# Tuning a helical minibinder against a CopG-family protein

The target is a ribbon-helix-helix protein of the CopG family from Selenomonadaceae, possibly just one domain of it: MERFTFRMSYAEKERLEKMAASNNKNLSAFVRELLFADGSIQNKIDFYANINQKIEALQKQGLITNQIIYQLLVKTIGTTDAENIIEQIEKYVTEQ

The starting design is a 92-residue minibinder: MSIKERAVEILEELAKRTSNLEQAAIIIALVKRSKNEKFLETVAEILEEVEEQFEEAEENEDEEEAEALMQLLTPITLQQIQQVIIKDLASQ

Predicted complex (target, then binder):
């Protein structure tokens, strides 16, 4: 079994010792259960990682699809007017 | 407020959330110019639904989770609207 050591305040250690005793466990066993028993910390890490990966994938797909709808706008009003309207809308949104 | 004006209002809020501002701007430009009432109704329905999903996400006591969910909903919704735009084009 590997050893892991970290610092804490006296009050923090005393609180953990009381909690461990209340659960009929030594301090080391109790701390291991808090950190690893249900995987709640890892579940949060995985949640945000999964969300970020989905956002990145959607943004990449959106860039590809955006070229198609950009060409639709250009076909409708021409390149110059399309670029001007896009710039105007971008400025409006950014300045709010 | 017209259906189009309401749709544009919600799209402008989505544009503030996305890192793909050009995508949102092109969608807004196409929605503003459209006279197709069925297309506008479909877009408005999608946008009203995302507002409800934002309200549900904001009920989450964990503000960081709520924000992450809203950041995910934004590109999903913009992509859904891009697909409606493409479908509308194909039907003309």
């Amino acid at each position: 079994m590997e050893r892991f050591t970290f610092r804490m305040s006296y009050a923090e250690k005393e609180r953990l010792e009381k909690m461990a005793a209340s659960n009929n466990k030594n301090l080391s066993a109790f701390v291991r259960e808090l950190l690893f028993a249900d995987g709640s910390i890892q579940n949060k890490i995985d949640f945000y990682a999964n969300i970020n990966q989905k956002i990145e994938a959607l943004q990449k797909q959106g860039l590809i699809t955006n070229q198609i709808i950009y060409q639709l706008l250009v076909k409708t009003i021409g390149t110059t007017d399309a670029e001007n309207i896009i710039e105007q809308i971008e400025k409006y949104v950014t300045e709010q | 407020m017209s259906i189009k004006e309401r749709a544009v209002e919600i799209l402008e809020e989505l544009a503030k959330r996305t890192s793909n501002l050009e995508q949102a701007a092109i969608i807004i430009a196409l929605v503003k110019r459209s006279k197709n009432e069925k297309f506008l109704e479909t877009v408005a329905e999608i946008l009203e639904e995302v507002e409800e999903q934002f309200e549900e996400a904001e009920e989450n006591e964990d503000e960081e989770e709520a924000e992450a969910l809203m950041q995910l909903l934004t590109p999903i919704t913009l992509q859904q609207i891009q697909q409606v735009i493409i479908k509308d084009l194909a039907s003309q």

The site is a long helical surface. The binder's helix 4 runs along target residues from F47 to L72, while helices 1 and 2 meet a patch that includes the target's L73, I89, Y92 and V93.

Every structure and outcome here comes from computation, with nothing measured. Each mutant is compared with the baseline, the best design so far. Residues belong to the binder unless marked as the target's.

## 1. P75A

P75, in helix 4, rests against target L58. Replacing it with alanine is predicted to be neutral, so the starting design remains the baseline. A75 touches target I55 instead, and neighboring I76 loses target L58. Alanine generally suits a helix better than proline, but here the contacts seem merely to shuffle.

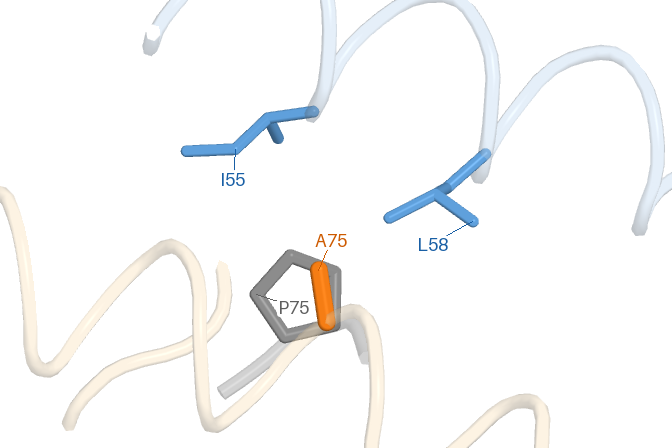
P75A near target I55 and L58, with the old side chain gray, the new one orange and target residues blue. These views use one predicted model apiece and draw its polar contacts as dashes; some don't hold up in repeat predictions, and the text doesn't count them.

## 2. E12R + E22I + E64D

E12 in helix 1 lies against target Y92. E22 grazes target N66, I86 and E90, and E64 grazes target Y48. The combination is predicted to destabilize the complex severely and is dropped. No reliable binding arrangement emerges, leaving no way to separate the charge reversal from the other substitutions.

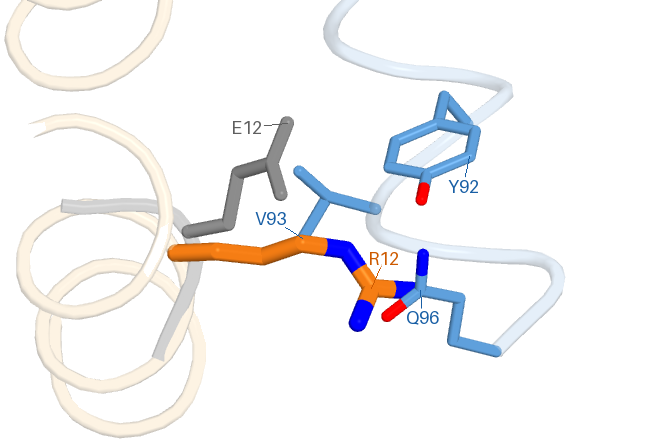
E12R overlaid on the baseline pose, with target Y92, V93 and Q96.

## 3. E65M + A68M + I86L

In helix 4, E65 touches target F47 and makes a backbone hydrogen bond with target Y48. A68 sits against target Y48 and I51, while I86 brushes target T65 and I69.

This mutant is predicted to be deleterious and is set aside. M65 contacts both aromatic rings, M68 reaches target N52 as well, and L86 meets target I69. However, the hydrogen bond disappears, as do the contacts of L69 with target F47 and A29 with target L73. The added bulk may disturb the fit.

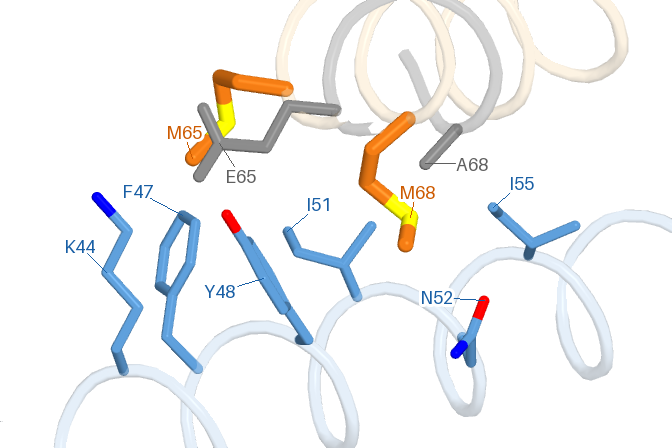
A68M and E65M among target F47, Y48, I51 and N52.

## 4. L21E

L21, in helix 2, leans on target E90 and V93. Glutamate here is predicted to be strongly deleterious, and the leucine stays. The mutant finds no dependable pose, probably because it replaces a nonpolar contact with a negative charge beside the target's own glutamate.

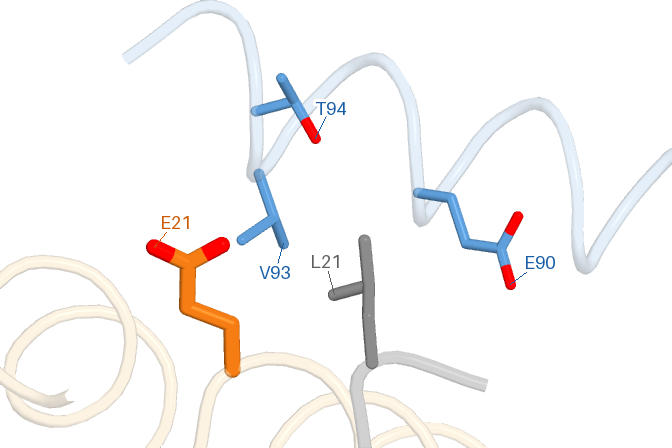
L21E placed on the baseline pose, beside target E90, V93 and T94.

## 5. E65M + L69I + I76V

E65 meets target F47 and Y48, L69 also touches target F47, and I76 covers target L58. Together the substitutions are predicted to destabilize the complex sharply, so none is kept. M65 again lacks the backbone hydrogen bond, I69 makes no lasting contact, and V76 hardly reaches target L58. Helix 4 appears to loosen at several points.

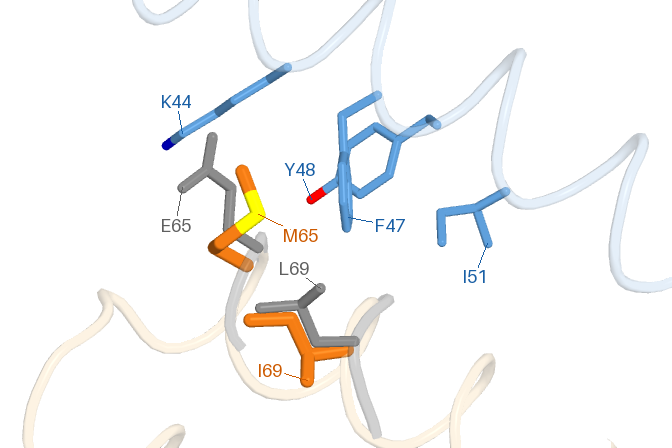
E65M and L69I near target K44, F47, Y48 and I51.

## 6. A15I + R33F + E64M

A15 contacts target V93, R33 lies against target I77, and E64 skims target Y48. The trio is predicted to be highly deleterious, and the baseline stands. The contacts do not explain why: all persist, and F33 even adds target I85.

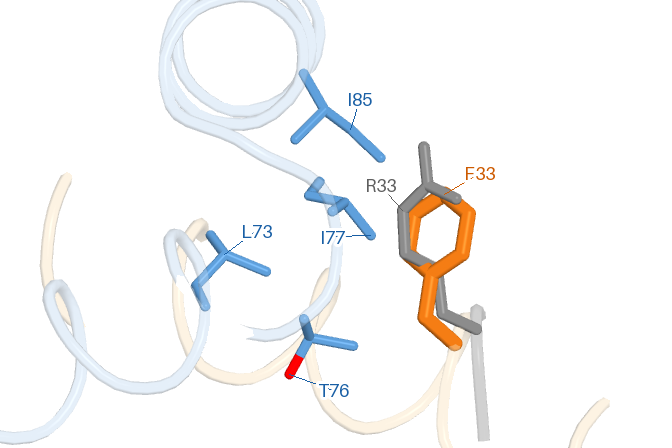
R33F with target L73, T76, I77 and I85.

## 7. T42S

T42, in helix 3, has no persistent contact with the target. Serine is predicted to be neutral and is not adopted. It makes no contact either, as expected for a small change away from the interface.

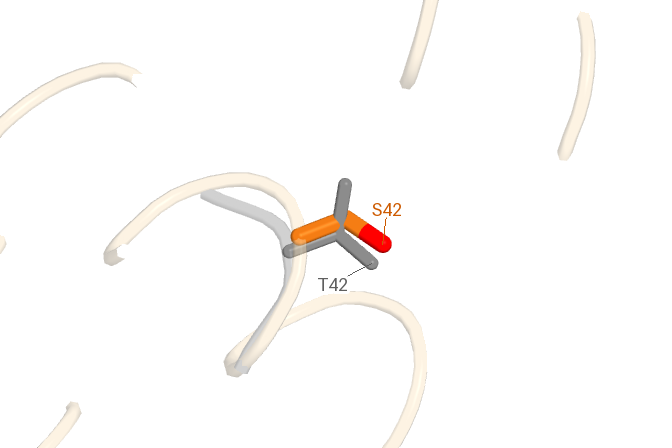
T42S, with no target residue near enough to draw.

## 8. I26L

I26, in helix 2, nestles against target I69, Y70 and I86. Leucine is predicted to stabilize the complex, and this mutant becomes the baseline.

L26 keeps target I69 and trades the others for target N66 and I89. E22 gains a backbone hydrogen bond with target N66, A25 reaches target Y92, and R33 reaches target I85, while E12, A15 and K16 in helix 1 lose contacts. Leucine weighs the same as isoleucine but branches farther from the backbone, which may let helix 2 settle more comfortably.

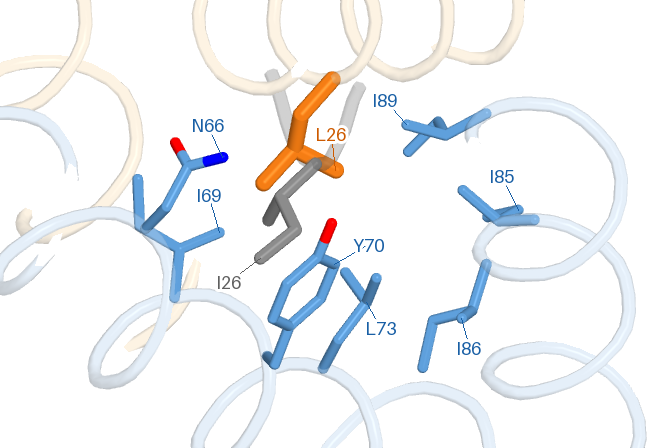
I26L among target N66, I69, Y70, I86 and I89.

## 9. A25V

A25 now sits against target I89 and Y92. Valine is predicted to destabilize the complex, so alanine remains. V25 touches target I86, I89 and E90, but L26 loses target I89, and the backbone hydrogen bonds linking E22 to target N66 and Q82 to target G62 vanish. Branching right beside the backbone may nudge helix 2 out of place.

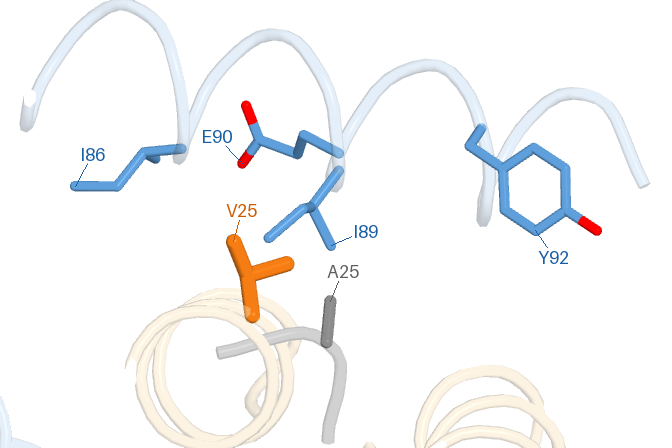
A25V with target I86, I89, E90 and Y92.

## 10. S19K + A29I + A90L

S19, in a loop, hydrogen bonds to target Q59. A29 only brushes target I85, and A90 has no stable partner. The combination is predicted to be beneficial, and all three substitutions join the baseline.

I29 fits against target I85, Q88 and I89, and L90 reaches target L72. E12 regains target Y92, now with a hydrogen bond, although K19 only grazes target Q59 and L69 loses target F47. Filling nonpolar gaps left by the alanines is a plausible explanation, but no substitution can be credited alone.

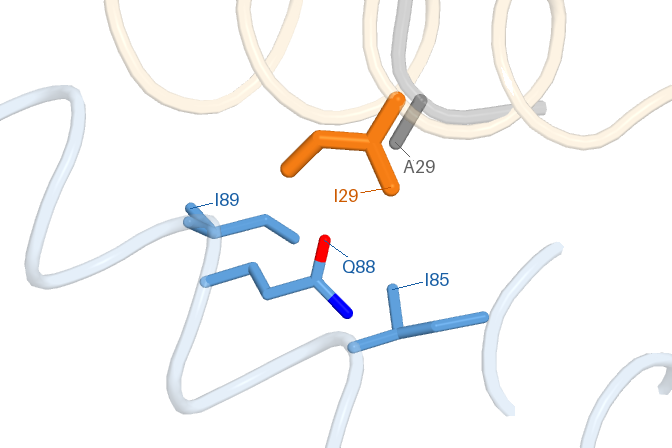
A29I beside target I85, Q88 and I89.

## 11. L26I + L89I + L90F

L26 contacts target N66, I69 and I89. Near the end of helix 4, L89 touches target L72 and L73, and L90 touches target L72. These swaps are predicted to be severely deleterious and are discarded. No convincing pose forms, even though every side chain stays hydrophobic. Shape probably matters, and the mutant also undoes the favorable I26L.

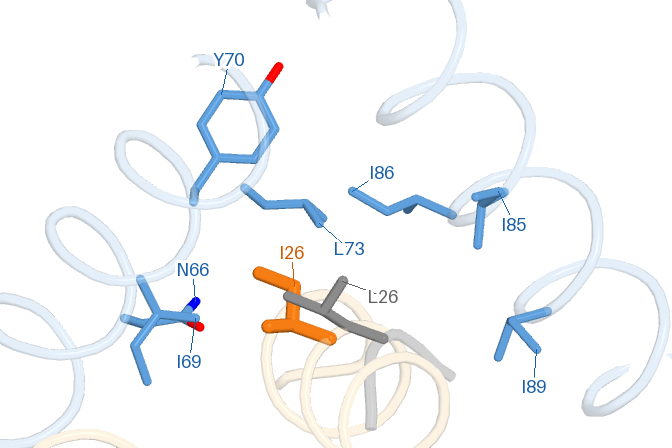
L26I with target N66, I69, Y70, I86 and I89.

## 12. A25K

A25 still faces target I89 and Y92. Lysine is predicted to be neutral, leaving the baseline unchanged. K25 keeps both partners and L69 recovers target F47, while E12 loses target Y92 and L21 loses target V93. Length alone seems not to be the problem here: unlike valine, an unbranched, flexible chain may bend away and carry its charge toward water.

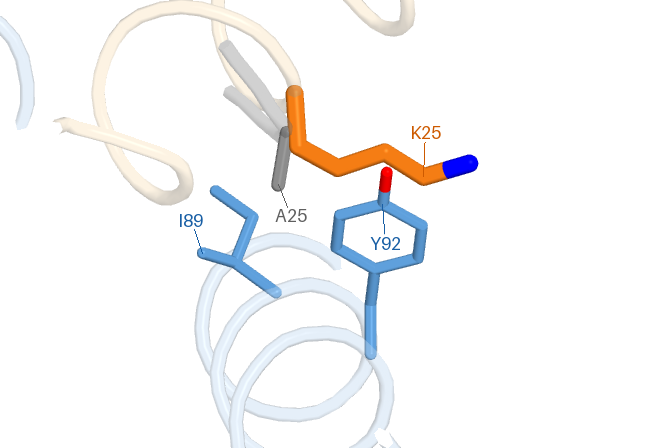
A25K next to target I89 and Y92.

## 13. Q82R + L89I + L90F

Q82 lies against target T65 and I69 and hydrogen bonds to target N66 and the backbone of target G62. L89 and L90 share target L72, with L89 also on target L73.

The mutant is predicted to destabilize the complex greatly and is not retained. R82 stays in contact but makes neither hydrogen bond, and E22 loses its own bond to target N66. I89 and F90 keep their partners. The lost polar network may be responsible, though L89I + L90F also appears in mutant 11 and remains suspect.

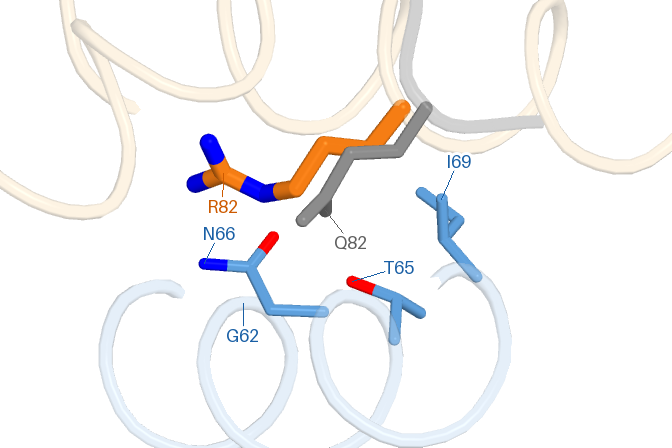
Q82R among target G62, T65, N66 and I69.

## 14. Q23N + I29L + L90E

Q23 lightly touches target G62 and N66, I29 meets target I85, Q88 and I89, and L90 rests on target L72. This set is predicted to be deleterious, so the baseline holds. N23 contacts target N66, but E22's hydrogen bond there is gone. L29 loses target I85, and E90 puts a charge against target L72. Any of these could contribute.

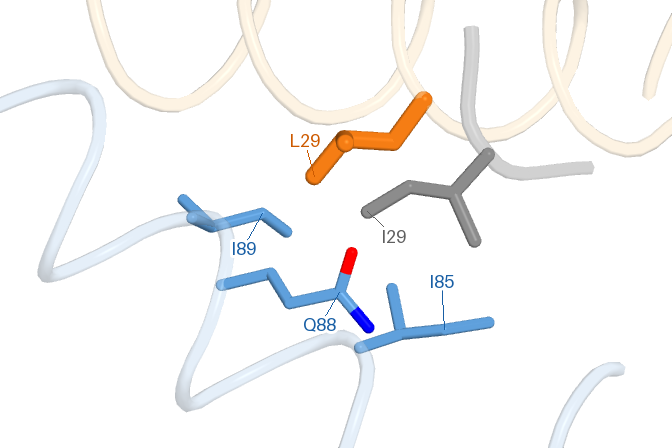
I29L near target I85, Q88 and I89.

## 15. L26E

L26 sits among target N66, I69 and I89. Glutamate is predicted to destabilize the complex drastically and is rejected. No trustworthy pose remains. Burying a carboxylate between isoleucines would strip it of water with little in return, the likely reason it fares so differently from either hydrophobic residue tried here.

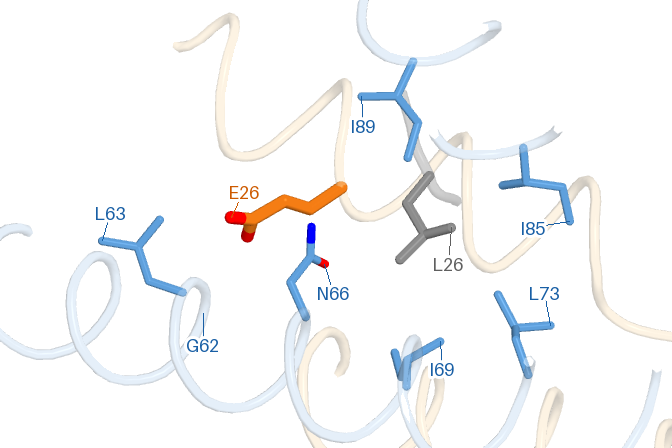
L26E superimposed on the baseline pose, with target N66, I69, L73 and I89.

## 16. L30R + E64N + Q82N

L30 covers target L73, E64 skims target Y48, and Q82 bridges target G62 and N66. The substitutions are predicted to be strongly deleterious and go no further. Without a reliable pose the causes are uncertain, but arginine brings charge to a nonpolar contact, and asparagine may be too short for Q82's hydrogen bonds.

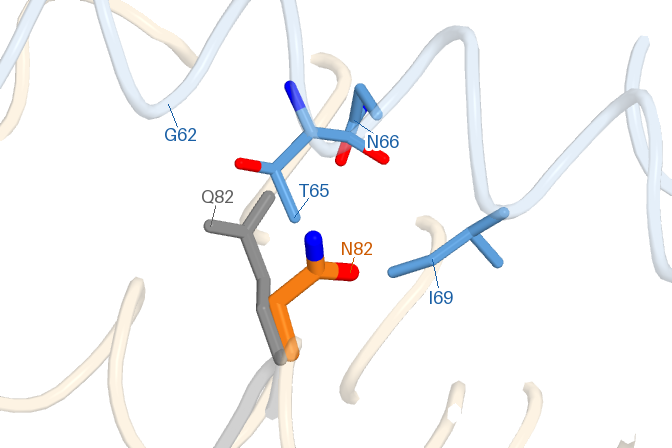
Q82N laid onto the baseline pose, near target G62, T65, N66 and I69.

## 17. I28F + E65Y + L72G

I28 touches target Y92, E65 meets target F47 and Y48, and L72 lies across target I51 and I55. This mutant is predicted to destabilize the complex severely and is abandoned. It yields no credible pose. Glycine removes a hydrophobic side chain and tends to weaken helices, though the new aromatic rings could also crowd the interface.

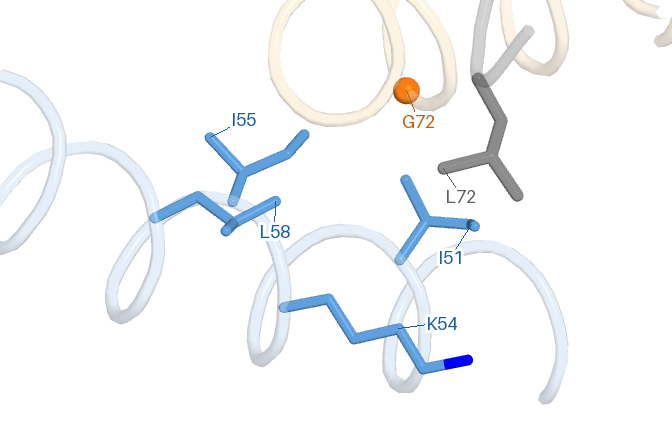
L72G with target I51, K54, I55 and L58.

## 18. K19R + E22L + E64K

K19 grazes target Q59, and E64 grazes target Y48. E22 touches target I89 and makes its backbone hydrogen bond with target N66. The three changes are predicted to be neutral overall and are not carried forward.

R19 hydrogen bonds to target N52 and Q59 and touches target I55. L22 keeps the backbone bond, and K64 stays peripheral. Positions 22 and 25 lose target I89, however, and I29 loses target I85, so gains and losses may cancel.

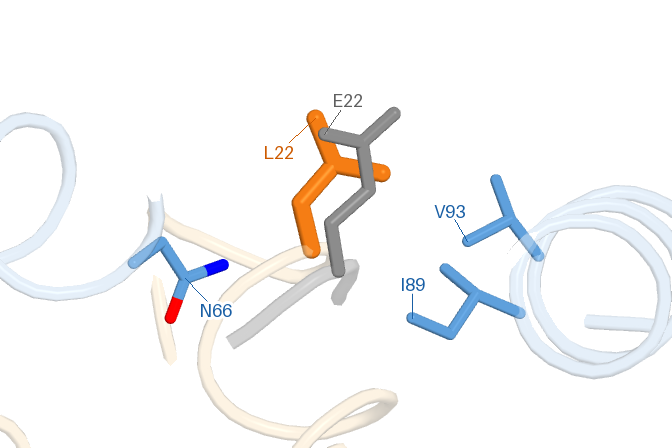
E22L near target N66, I89 and V93.

## 19. E22I + I28V + A68Y

E22 meets target N66 and I89, I28 contacts target Y92, and A68 sits against target Y48. The combination is predicted to be highly deleterious, and the baseline is kept.

I22 retains the bond to target N66 but not the contact with target I89, while V28 and Y68 keep their partners. Around position 68, D62's salt bridge with target K44, E65's hydrogen bond with target Y48 and L72's contact with target I51 all disappear. Tyrosine may wedge this end open, although it is not tested alone.

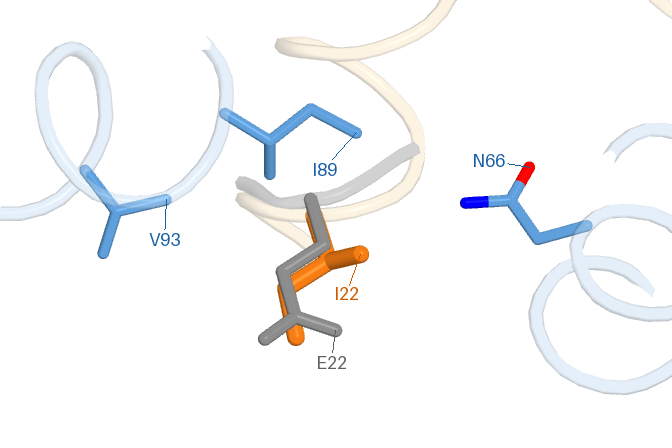
E22I beside target N66, I89 and V93.

## The resulting design

The best design overall is mutant 10, which carries S19K + I26L + A29I + A90L: MSIKERAVEILEELAKRTKNLEQAALIIILVKRSKNEKFLETVAEILEEVEEQFEEAEENEDEEEAEALMQLLTPITLQQIQQVIIKDLLSQ

It is predicted to form a more stable complex than the starting design, and its interface is modelled with confidence.

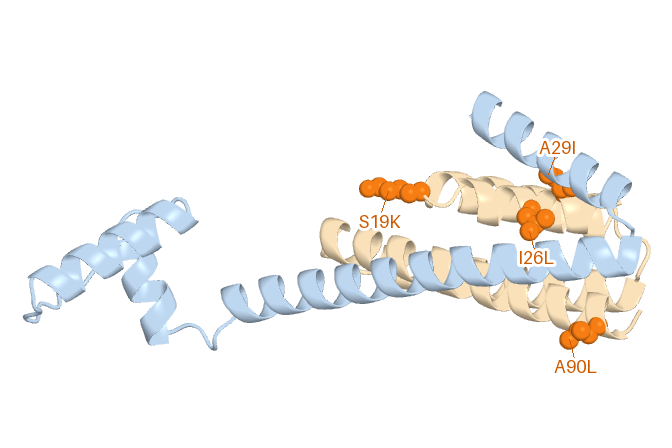
The whole final complex, with the target pale blue, the binder pale orange and side chains that differ from the start as orange spheres.

## What this target wants

The predictions favor two helices presenting well-fitted aliphatic side chains. On helix 2, the clearest evidence comes from single substitutions: leucine beats glutamate at 21, against target V93, and beats both isoleucine and glutamate at 26, against target I69 and I89. Position 25 accepts alanine or lysine, whereas valine is disfavored. I29 and L30 extend this surface over target I85 and L73.

On helix 4, the favored design places L72 on target I51 and I55, I76 on target L58, and L89 and L90 on target L72. Glutamine at 82 supplies hydrogen bonds to target G62 and N66, while D62, E65 and a small A68 fit the end near target K44 and Y48. Support for these choices is less direct, because those that were changed were changed in groups.

Above all, the predictions argue against charge at 21 and 26. More tentatively, they discourage bulk at 65 and 68, replacing Q82, and shrinking the hydrophobic side chains of helix 4. Extra hydrophobic contact is not enough on its own: it seems to help when it fills a gap and leaves the neighboring hydrogen bonds in place.